# Fitting a minibinder to a strand and helix on a Sphingobacterium peptidase domain

A histidine sits on a helix among otherwise largely hydrophobic side chains, close to a strand whose backbone offers hydrogen bonds. This site belongs to the target, a peptidase S24/S26A/S26B/S26C domain-containing protein from Sphingobacterium. All the structures and binding effects described here were computed, and none was measured in a laboratory.

Target sequence: MSHILPITIKNSVFFEHVLEYINAGKEVVFTVRGSSMSPFLKEKDLITVKPLKGITLKIGHIVLAYFENGYILHRIVRLDKQHVFLAGDANLVQIEKVERQSVIGFLCEATRNKKNVPLYTSRVMCFAQFWYYVRPVRRVWAKLFKRKINL

Starting minibinder, 93 residues: MAVIIKGPYAYIFVFEKNGKPIVFQVDFPPDSDTTVEEVVEKAAEYAKDFPGATLEDIYAYSPSGTKVDDPEVKEELARELEERLKEIEEERR

This is the structural model for those sequences.
């Protein structure tokens, strides 16, 4: 007799610990897992996320947010008074719409190979905006290599 | 009942350095046995990049996501990890 247990517990369990520290007003350090923020963040990058107190959210900021029973670390591509719209930098189609209160933390620092990874310099912000705008072209390119379009 | 593995599946380690918690997770396949030595070696691979950090907490979770409360295992993990990290620091000089 054997059982396959649900996998979803890893993300929520981990980030509930992170959230506990953020709610206590602390900056939290952890590693990037996955590739959804490629090419701007890479797996094993060391990142620091801080509470939102004193932070005015803007297009181009990278935030930790609650979305569909899990947590995501994605870039703000649009926002208004009630909502924040997020996209992973590697994402070709999906945009996550979340309530402003579902945004939990702000990515303030990243390190790769013990060197600072610039996040919000004008050069990086411009490139991130360009990368987002060319998603239709990136989607066509992905189709030419027989990749499915995720909606 | 030898087929069903009831040991911890995931460990979350919390270190602190300069007032900042450092949180990382060590996972194992849910259908495999784990040993204290295996957990310590994987944890040390992460923690060696944070010299001067102190271990604050260890949390263990079963494959179902239930917190496992085993103080003796946690004490042994903490002791063995601290010893392993001291060895690594001494090797680095």
């Amino acid at each position: 007799m054997s059982h396959i247990l649900p996998i979803t517990i890893k993300n929520s369990v981990f980030f509930e610990h992170v959230l506990e520290y953020i709610n206590a007003g602390k900056e939290v350090v952890f590693t990037v897992r996955g590739s959804s923020m490629s090419p701007f963040l890479k797996e094993k990058d060391l990142i620091t996320v801080k509470p939102l107190k004193g932070i005015t959210l803007k297009i181009g900021h990278i935030v930790l947010a609650y979305f569909e029973n899990g947590y995501i670390l994605h870039r703000i591509v649009r926002l208004d008074k009630q909502h924040v719209f997020l996209a992973g930098d590697a994402n070709l189609v999906q945009i996550e719409k979340v309530e402003r209160q579902s945004v939990i933390g702000f990515l303030c620092e990243a390190t790769r190979n013990k060197k600072n990874v610039p996040l919000y310099t004008s050069r990086v912000m411009c490139f991130a905006q360009f990368w987002y705008y060319v998603r239709p072209v990136r989607r066509v390119w992905a189709k030419l290599f027989k990749r499915k379009i995720n909606l | 009942m030898a087929v069903i593995i009831k040991g911890p599946y995931a460990y979350i380690f919390v270190f602190e350095k300069n007032g900042k918690p450092i949180v990382f997770q060590v996972d194992f396949p849910p259908d495999s046995d784990t040993t204290v030595e295996e957990v310590v070696e994987k944890a040390a691979e992460y923690a060696k990049d944070f010299p001067g950090a102190t271990l604050e907490d260890i949390y263990a979770y079963s494959p179902s996501g239930t917190k496992v409360d085993d103080p003796e295992v946690k004490e042994e993990l903490a002791r063995e990890l601290e010893e392993r990290l001291k060895e690594i620091e001494e090797e680095r000089r």

In the starting model, the binder's second strand paired with the target's strand, with binder P21 and V23 making backbone hydrogen bonds to target V29. Binder I12, V14, Y59 and Y61 lay against the helix that carries target V13, F14, H17 and Y21. Each step made one or two replacements in the working design, meaning the best design up to that point, and was compared with it.

## The paired strand and its surroundings

Step 1 was I22L, in the binder's second strand, and the predicted call was better. Leucine rested on target V29, as isoleucine had. Nearby, binder V23 gained contact with target V28 and binder F24 with target T31 and L46, while binder K20 lost contact with target V29. Leucine branches one carbon farther from the backbone than isoleucine, which may have let the neighbouring residues settle closer to the target. I22L was carried forward.

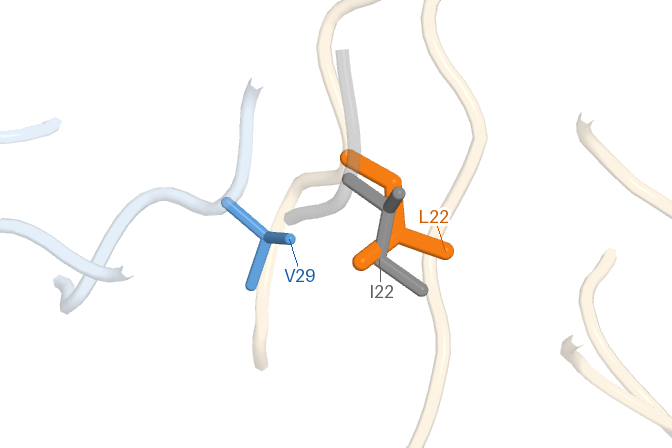
I22L beside target V29, with the old side chain in gray, the new one in orange and the target residue in blue. The close-ups each come from a single predicted structure, whose polar contacts are dashed; the text goes by what most predictions agree on, which may be fewer bonds.

In step 2, introducing Y59H into the third strand was predicted to leave binding intact. Histidine lay against target H17 just as tyrosine had, suggesting that a smaller ring could serve here. With no gain, the working design kept Y59.

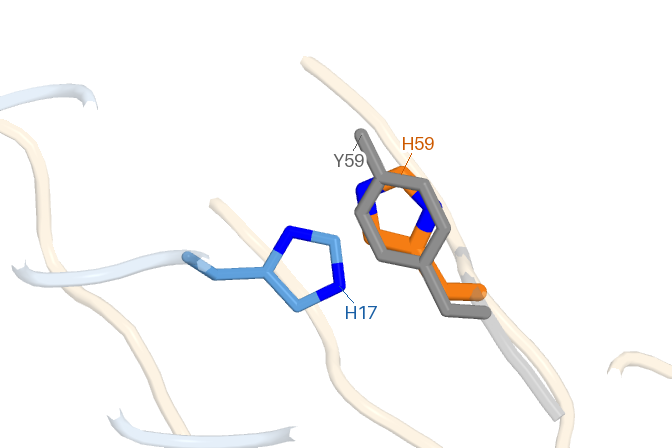
Y59H beside target H17.

Step 3 evaluated P8A, in a binder loop, and the result was modelled as about as tight a binder as the working design. Proline had leaned on target I7, whereas alanine found no steady partner. That contact apparently contributed little, and P8 stayed.

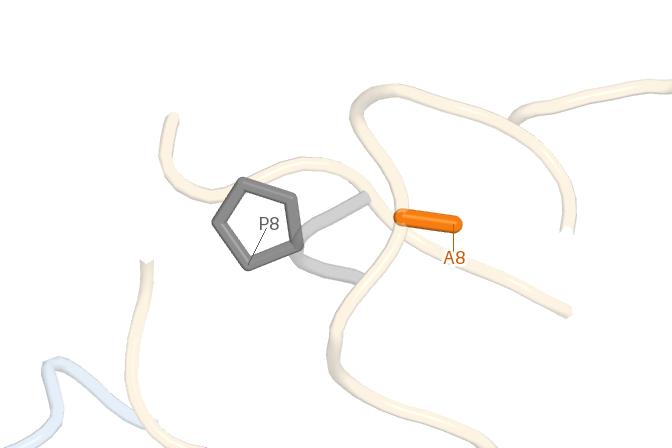
P8A, with the old binder laid onto the new pose and no target residue near enough to be drawn.

## The hydrophobic faces of the sheet

Swapped into the working design in step 4, I12T and P30L greatly impaired predicted binding. Binder I12, in the first strand, had nestled against target I9, F14 and H17, but threonine only grazed the last two. Binder P30 had rested on target P6 and I7, and leucine held no steady contact from that loop position.

The whole pose shifted. Binder A10, V23 and F24 lost their contacts with target I9, V28 and T31, respectively, while binder Y46 met target K44 and binder D49 and R92 approached target K114. A smaller, polar side chain is a plausible misfit in a hydrophobic cluster, and removing a proline can loosen a loop. Either could have been responsible, and neither replacement was kept.

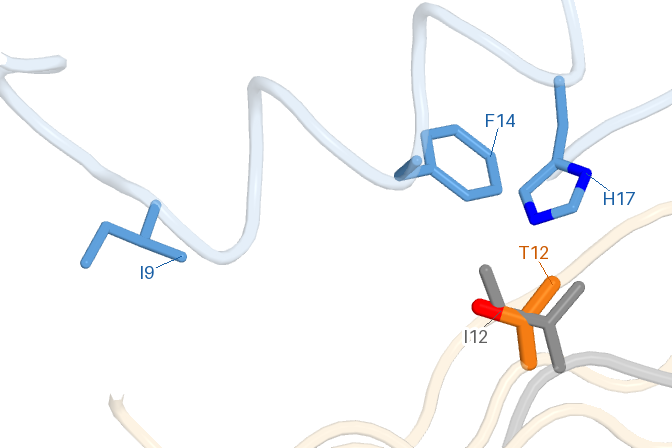
I12T with target I9, F14 and H17.

Step 5 combined Y11F and F24M, and the predicted call was worse. Binder Y11, in the first strand, had only brushed target I9, and phenylalanine there made no steady contact. Binder F24, in the second strand, had spanned target F30, T31 and L46, of which methionine retained only T31. Binder V23 also left target V28, and binder D49 lost its salt bridge to target K114, which now had the like charge of binder R92 nearby. Losing the broad ring at 24 seemed the likelier cause, though it was not tested alone. Both replacements were discarded.

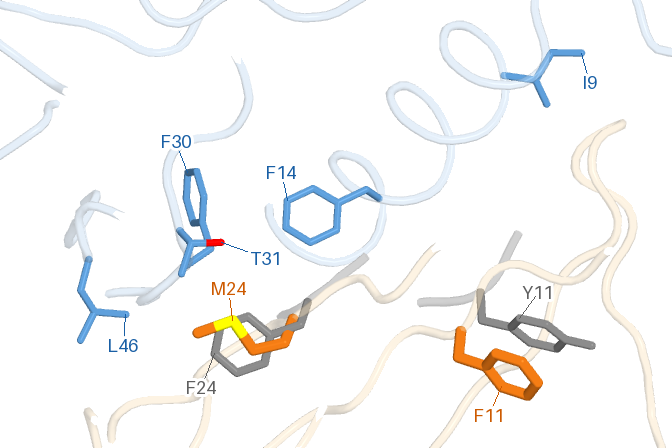
F24M and Y11F with target I9, F14, F30, T31 and L46.

In step 6, introducing A10E and Y59W lowered predicted binding. Binder A10, in the first strand, had touched target I9, a contact that glutamate did not maintain. Tryptophan at 59 still lay on target H17, and binder Q25 gained a hydrogen bond to target R33. A charged group may have been unwelcome beside the target's isoleucine, but the bulk of tryptophan could also have mattered. The pair was dropped.

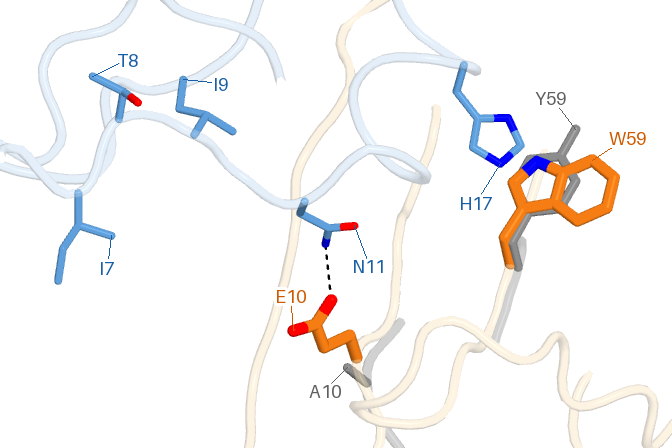
A10E and Y59W with target I7, T8, I9, N11 and H17.

Step 7 evaluated V14I with F24R, giving a looser predicted binder than the working design. Isoleucine in the first strand kept valine's contact with target Y21. Arginine at 24, however, gave up target F30 and L46 and scarcely reached T31. Binder V23 lost target V28, and binder F50 lost target L46. As with methionine, a flexible chain seemed a poor substitute for a flat hydrophobic ring, although a second replacement again clouded the comparison. The working design was unchanged.

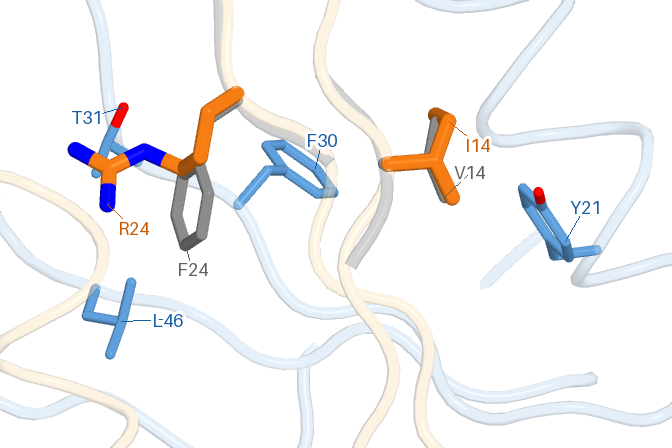
F24R and V14I with target Y21, F30, T31 and L46.

## The loops near the target's N-terminal segment

Swapped in at step 8, the loop replacements F28Q and D31I did not appreciably alter predicted binding. Binder residue 28 held target I7 through a backbone hydrogen bond, which glutamine preserved. Residue 31 had no steady partner as either aspartate or isoleucine, and binder A10 picked up a contact with target T8. These sizeable changes in chemistry were probably tolerated because neither side chain did much at the interface. They were not retained.

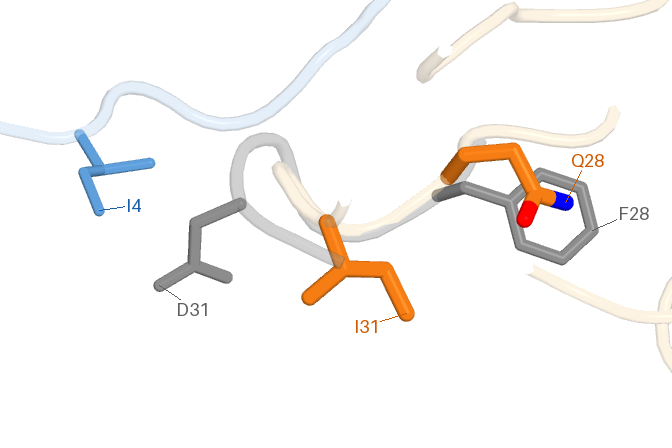
F28Q and D31I with target I4.

Step 9 was Y9F, also in a loop, and the predicted call was no difference. Both rings merely skimmed target I7, so the tyrosine hydroxyl appeared to have no important role in binding. Y9 remained.

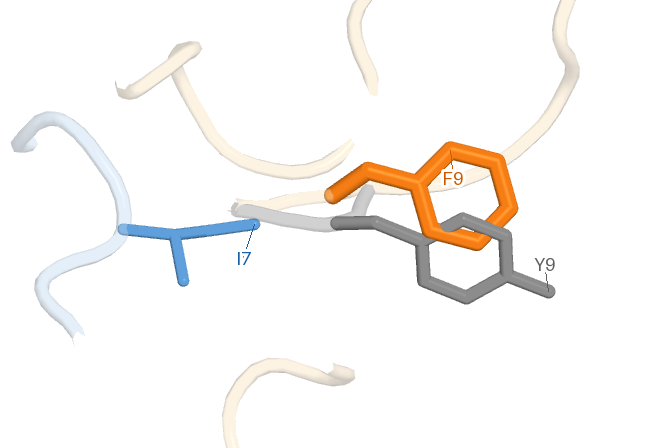
Y9F beside target I7.

## Along the target's strand edge

In step 10, introducing V14I and P21A raised predicted binding. Binder residue 14 again rested on target Y21. Binder P21, in the second strand, had touched target Y21, K26 and V28 and made a backbone hydrogen bond to V29. Alanine lost the K26 contact, kept the others and added a backbone hydrogen bond to target E27. Binder V23 no longer touched target Y21.

Proline has no amide hydrogen to donate, whereas alanine does, so the replacement offered a natural way to extend the strand pairing. The larger isoleucine may also have fitted target Y21 more snugly. Neither was tested alone, so the credit belonged to the pair, and both entered the working design.

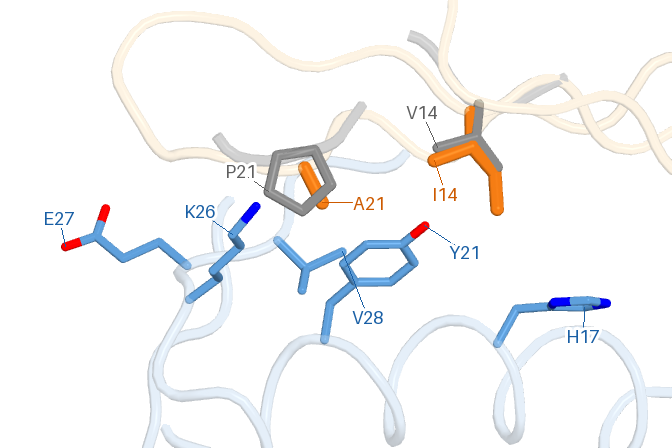
P21A and V14I with target H17, Y21, K26, E27 and V28.

Step 11 evaluated V23E with F28Y, and the result was modelled as a far looser binder. Binder V23, in the paired strand, had sat against target F14 and V28. Glutamate kept the F14 contact and the backbone bond to target V29, and it added a hydrogen bond to the backbone of target V18, but it lost V28. Tyrosine at 28 lost the backbone bond to target I7. Binder I12 and Y61 both left target I9, and binder Q25 lost its hydrogen bond to target T8, although binder F50 gained target V29.

Placing a carboxylate among hydrophobic side chains usually costs more than a new hydrogen bond repays, which made V23E a likely cause. Glutamine had been tolerated at 28, but that did not clear tyrosine. Neither replacement was kept.

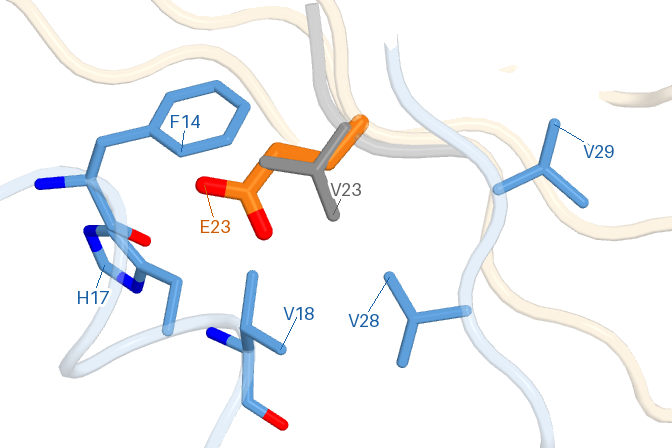
V23E with target F14, H17, V18, V28 and V29.

Swapped in at step 12, G19N left predicted binding about where it was. Glycine, in the loop before the paired strand, had grazed target K26, and asparagine grazed both K26 and E27. Binder E16 formed a salt bridge with target K26, and binder Q25 touched target R33. Such additions at the rim may have been too exposed to water to help, and G19 stayed.

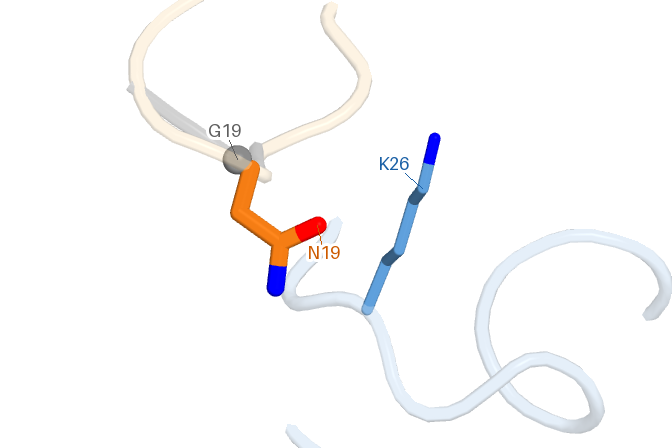
G19N beside target K26.

## The target's helix and the flanks of the site

Step 13 tried Y59H on the updated working design, and the predicted call was no difference. Histidine once more took over tyrosine's contact with target H17, so the tolerance seen earlier had survived the changes at 14 and 21. Y59 was retained.

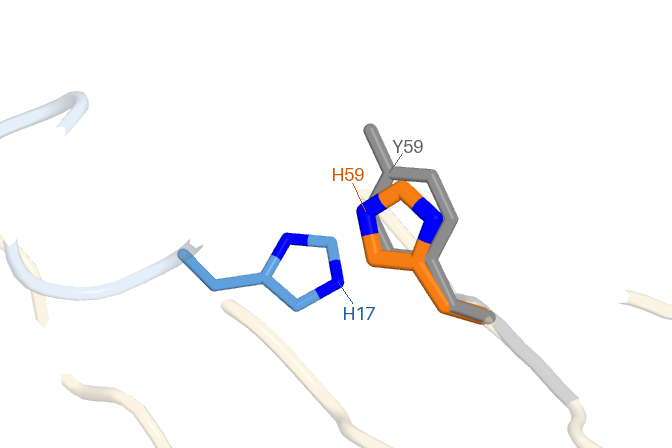
Y59H with target H17.

In step 14, introducing E56I into the third strand left predicted binding intact. Glutamate had no steady target contact, and isoleucine reached only the fringe of target Y21. A hydrophobic side chain presumably needed more burial than this to help, and the replacement was not adopted.

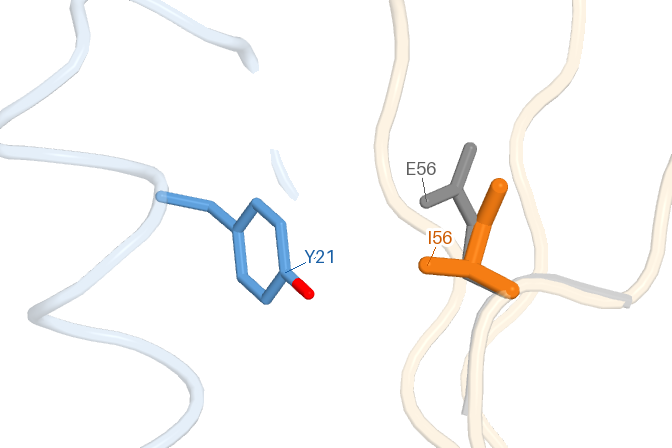
E56I beside target Y21.

Step 15 evaluated Y59H with E82R, giving a predicted binder about as tight as the working design. Residue 59 stayed on target H17, and binder F50 gained a contact with target V29. Residue 82, in the binder's second helix, made no steady target contact with either charge, which probably explained why the reversal went unnoticed. Neither replacement was carried forward.

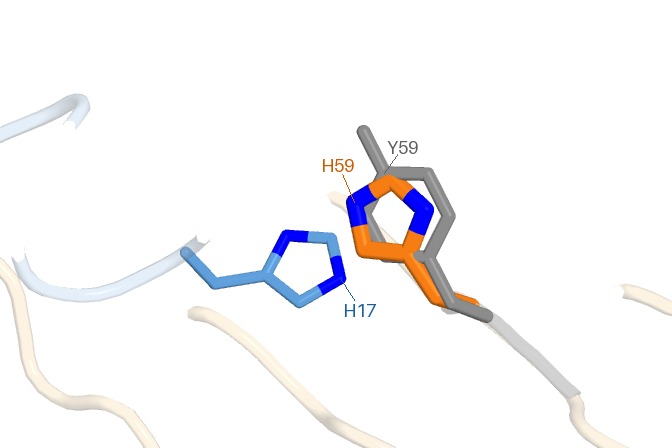
Y59H next to target H17.

Swapped in at step 16, I12M and F50Y severely impaired predicted binding. Methionine still touched target I9, F14 and H17, and tyrosine, in a binder loop, still touched target L46. Binder Q25 lost target F14, while binder A10 gained target I7. These small changes did not explain so large a drop. Methionine's flexibility or tyrosine's added hydroxyl might have spoiled the fit, but the two could not be separated. Both were discarded.

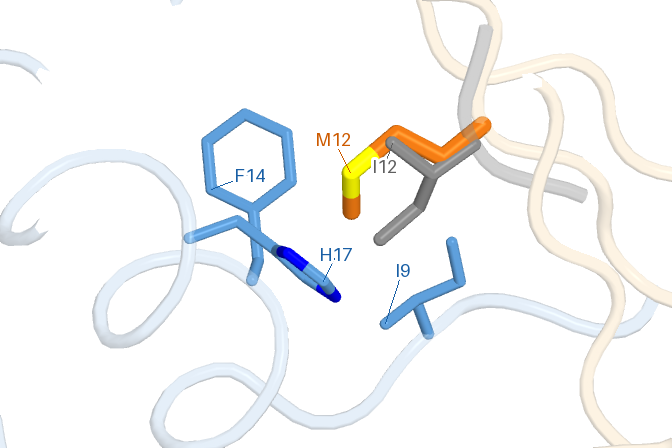
I12M with target I9, F14 and H17.

## The complete interface

The best design overall was the one reached in step 10, carrying V14I, P21A and I22L. It was predicted to bind far better than the starting design, and its interface was modelled with confidence.

Final sequence: MAVIIKGPYAYIFIFEKNGKALVFQVDFPPDSDTTVEEVVEKAAEYAKDFPGATLEDIYAYSPSGTKVDDPEVKEELARELEERLKEIEEERR

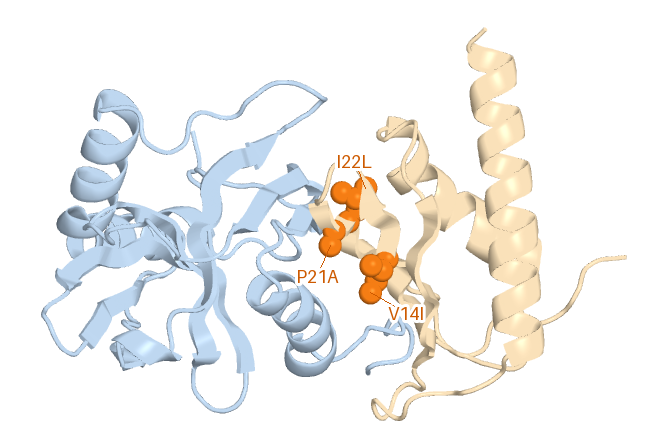
The whole final complex, with the target in pale blue, the binder in pale orange and the side chains that differ from the start as orange spheres.

The predictions favored a binder strand that paired with target E27 and V29, with alanine at 21, leucine at 22 against target V29, and valine at 23 against target F14 and V28. On the helix side, they favored branched hydrophobic residues: isoleucine at 12 against target I9, F14 and H17, and isoleucine at 14 against target Y21. The best design also kept phenylalanines at 24 and 50 against target L46, a small alanine at 10 beside target I9, and proline at 30 against target L5, P6 and I7. Either tyrosine or histidine served at 59, facing target H17.

Around this core, binder Y61 made a hydrogen bond to target H17, and binder K20, D27 and D49 formed salt bridges with target E27, R33 and K114, though none of these binder residues was varied. Changes at the rim brought no predicted gain. The modelled losses all came from paired replacements, so they are cautions rather than proofs: avoid charge at binder positions 10, 23 and 24, keep the ring at 24, and be wary of replacing isoleucine at 12 with a polar or more flexible side chain.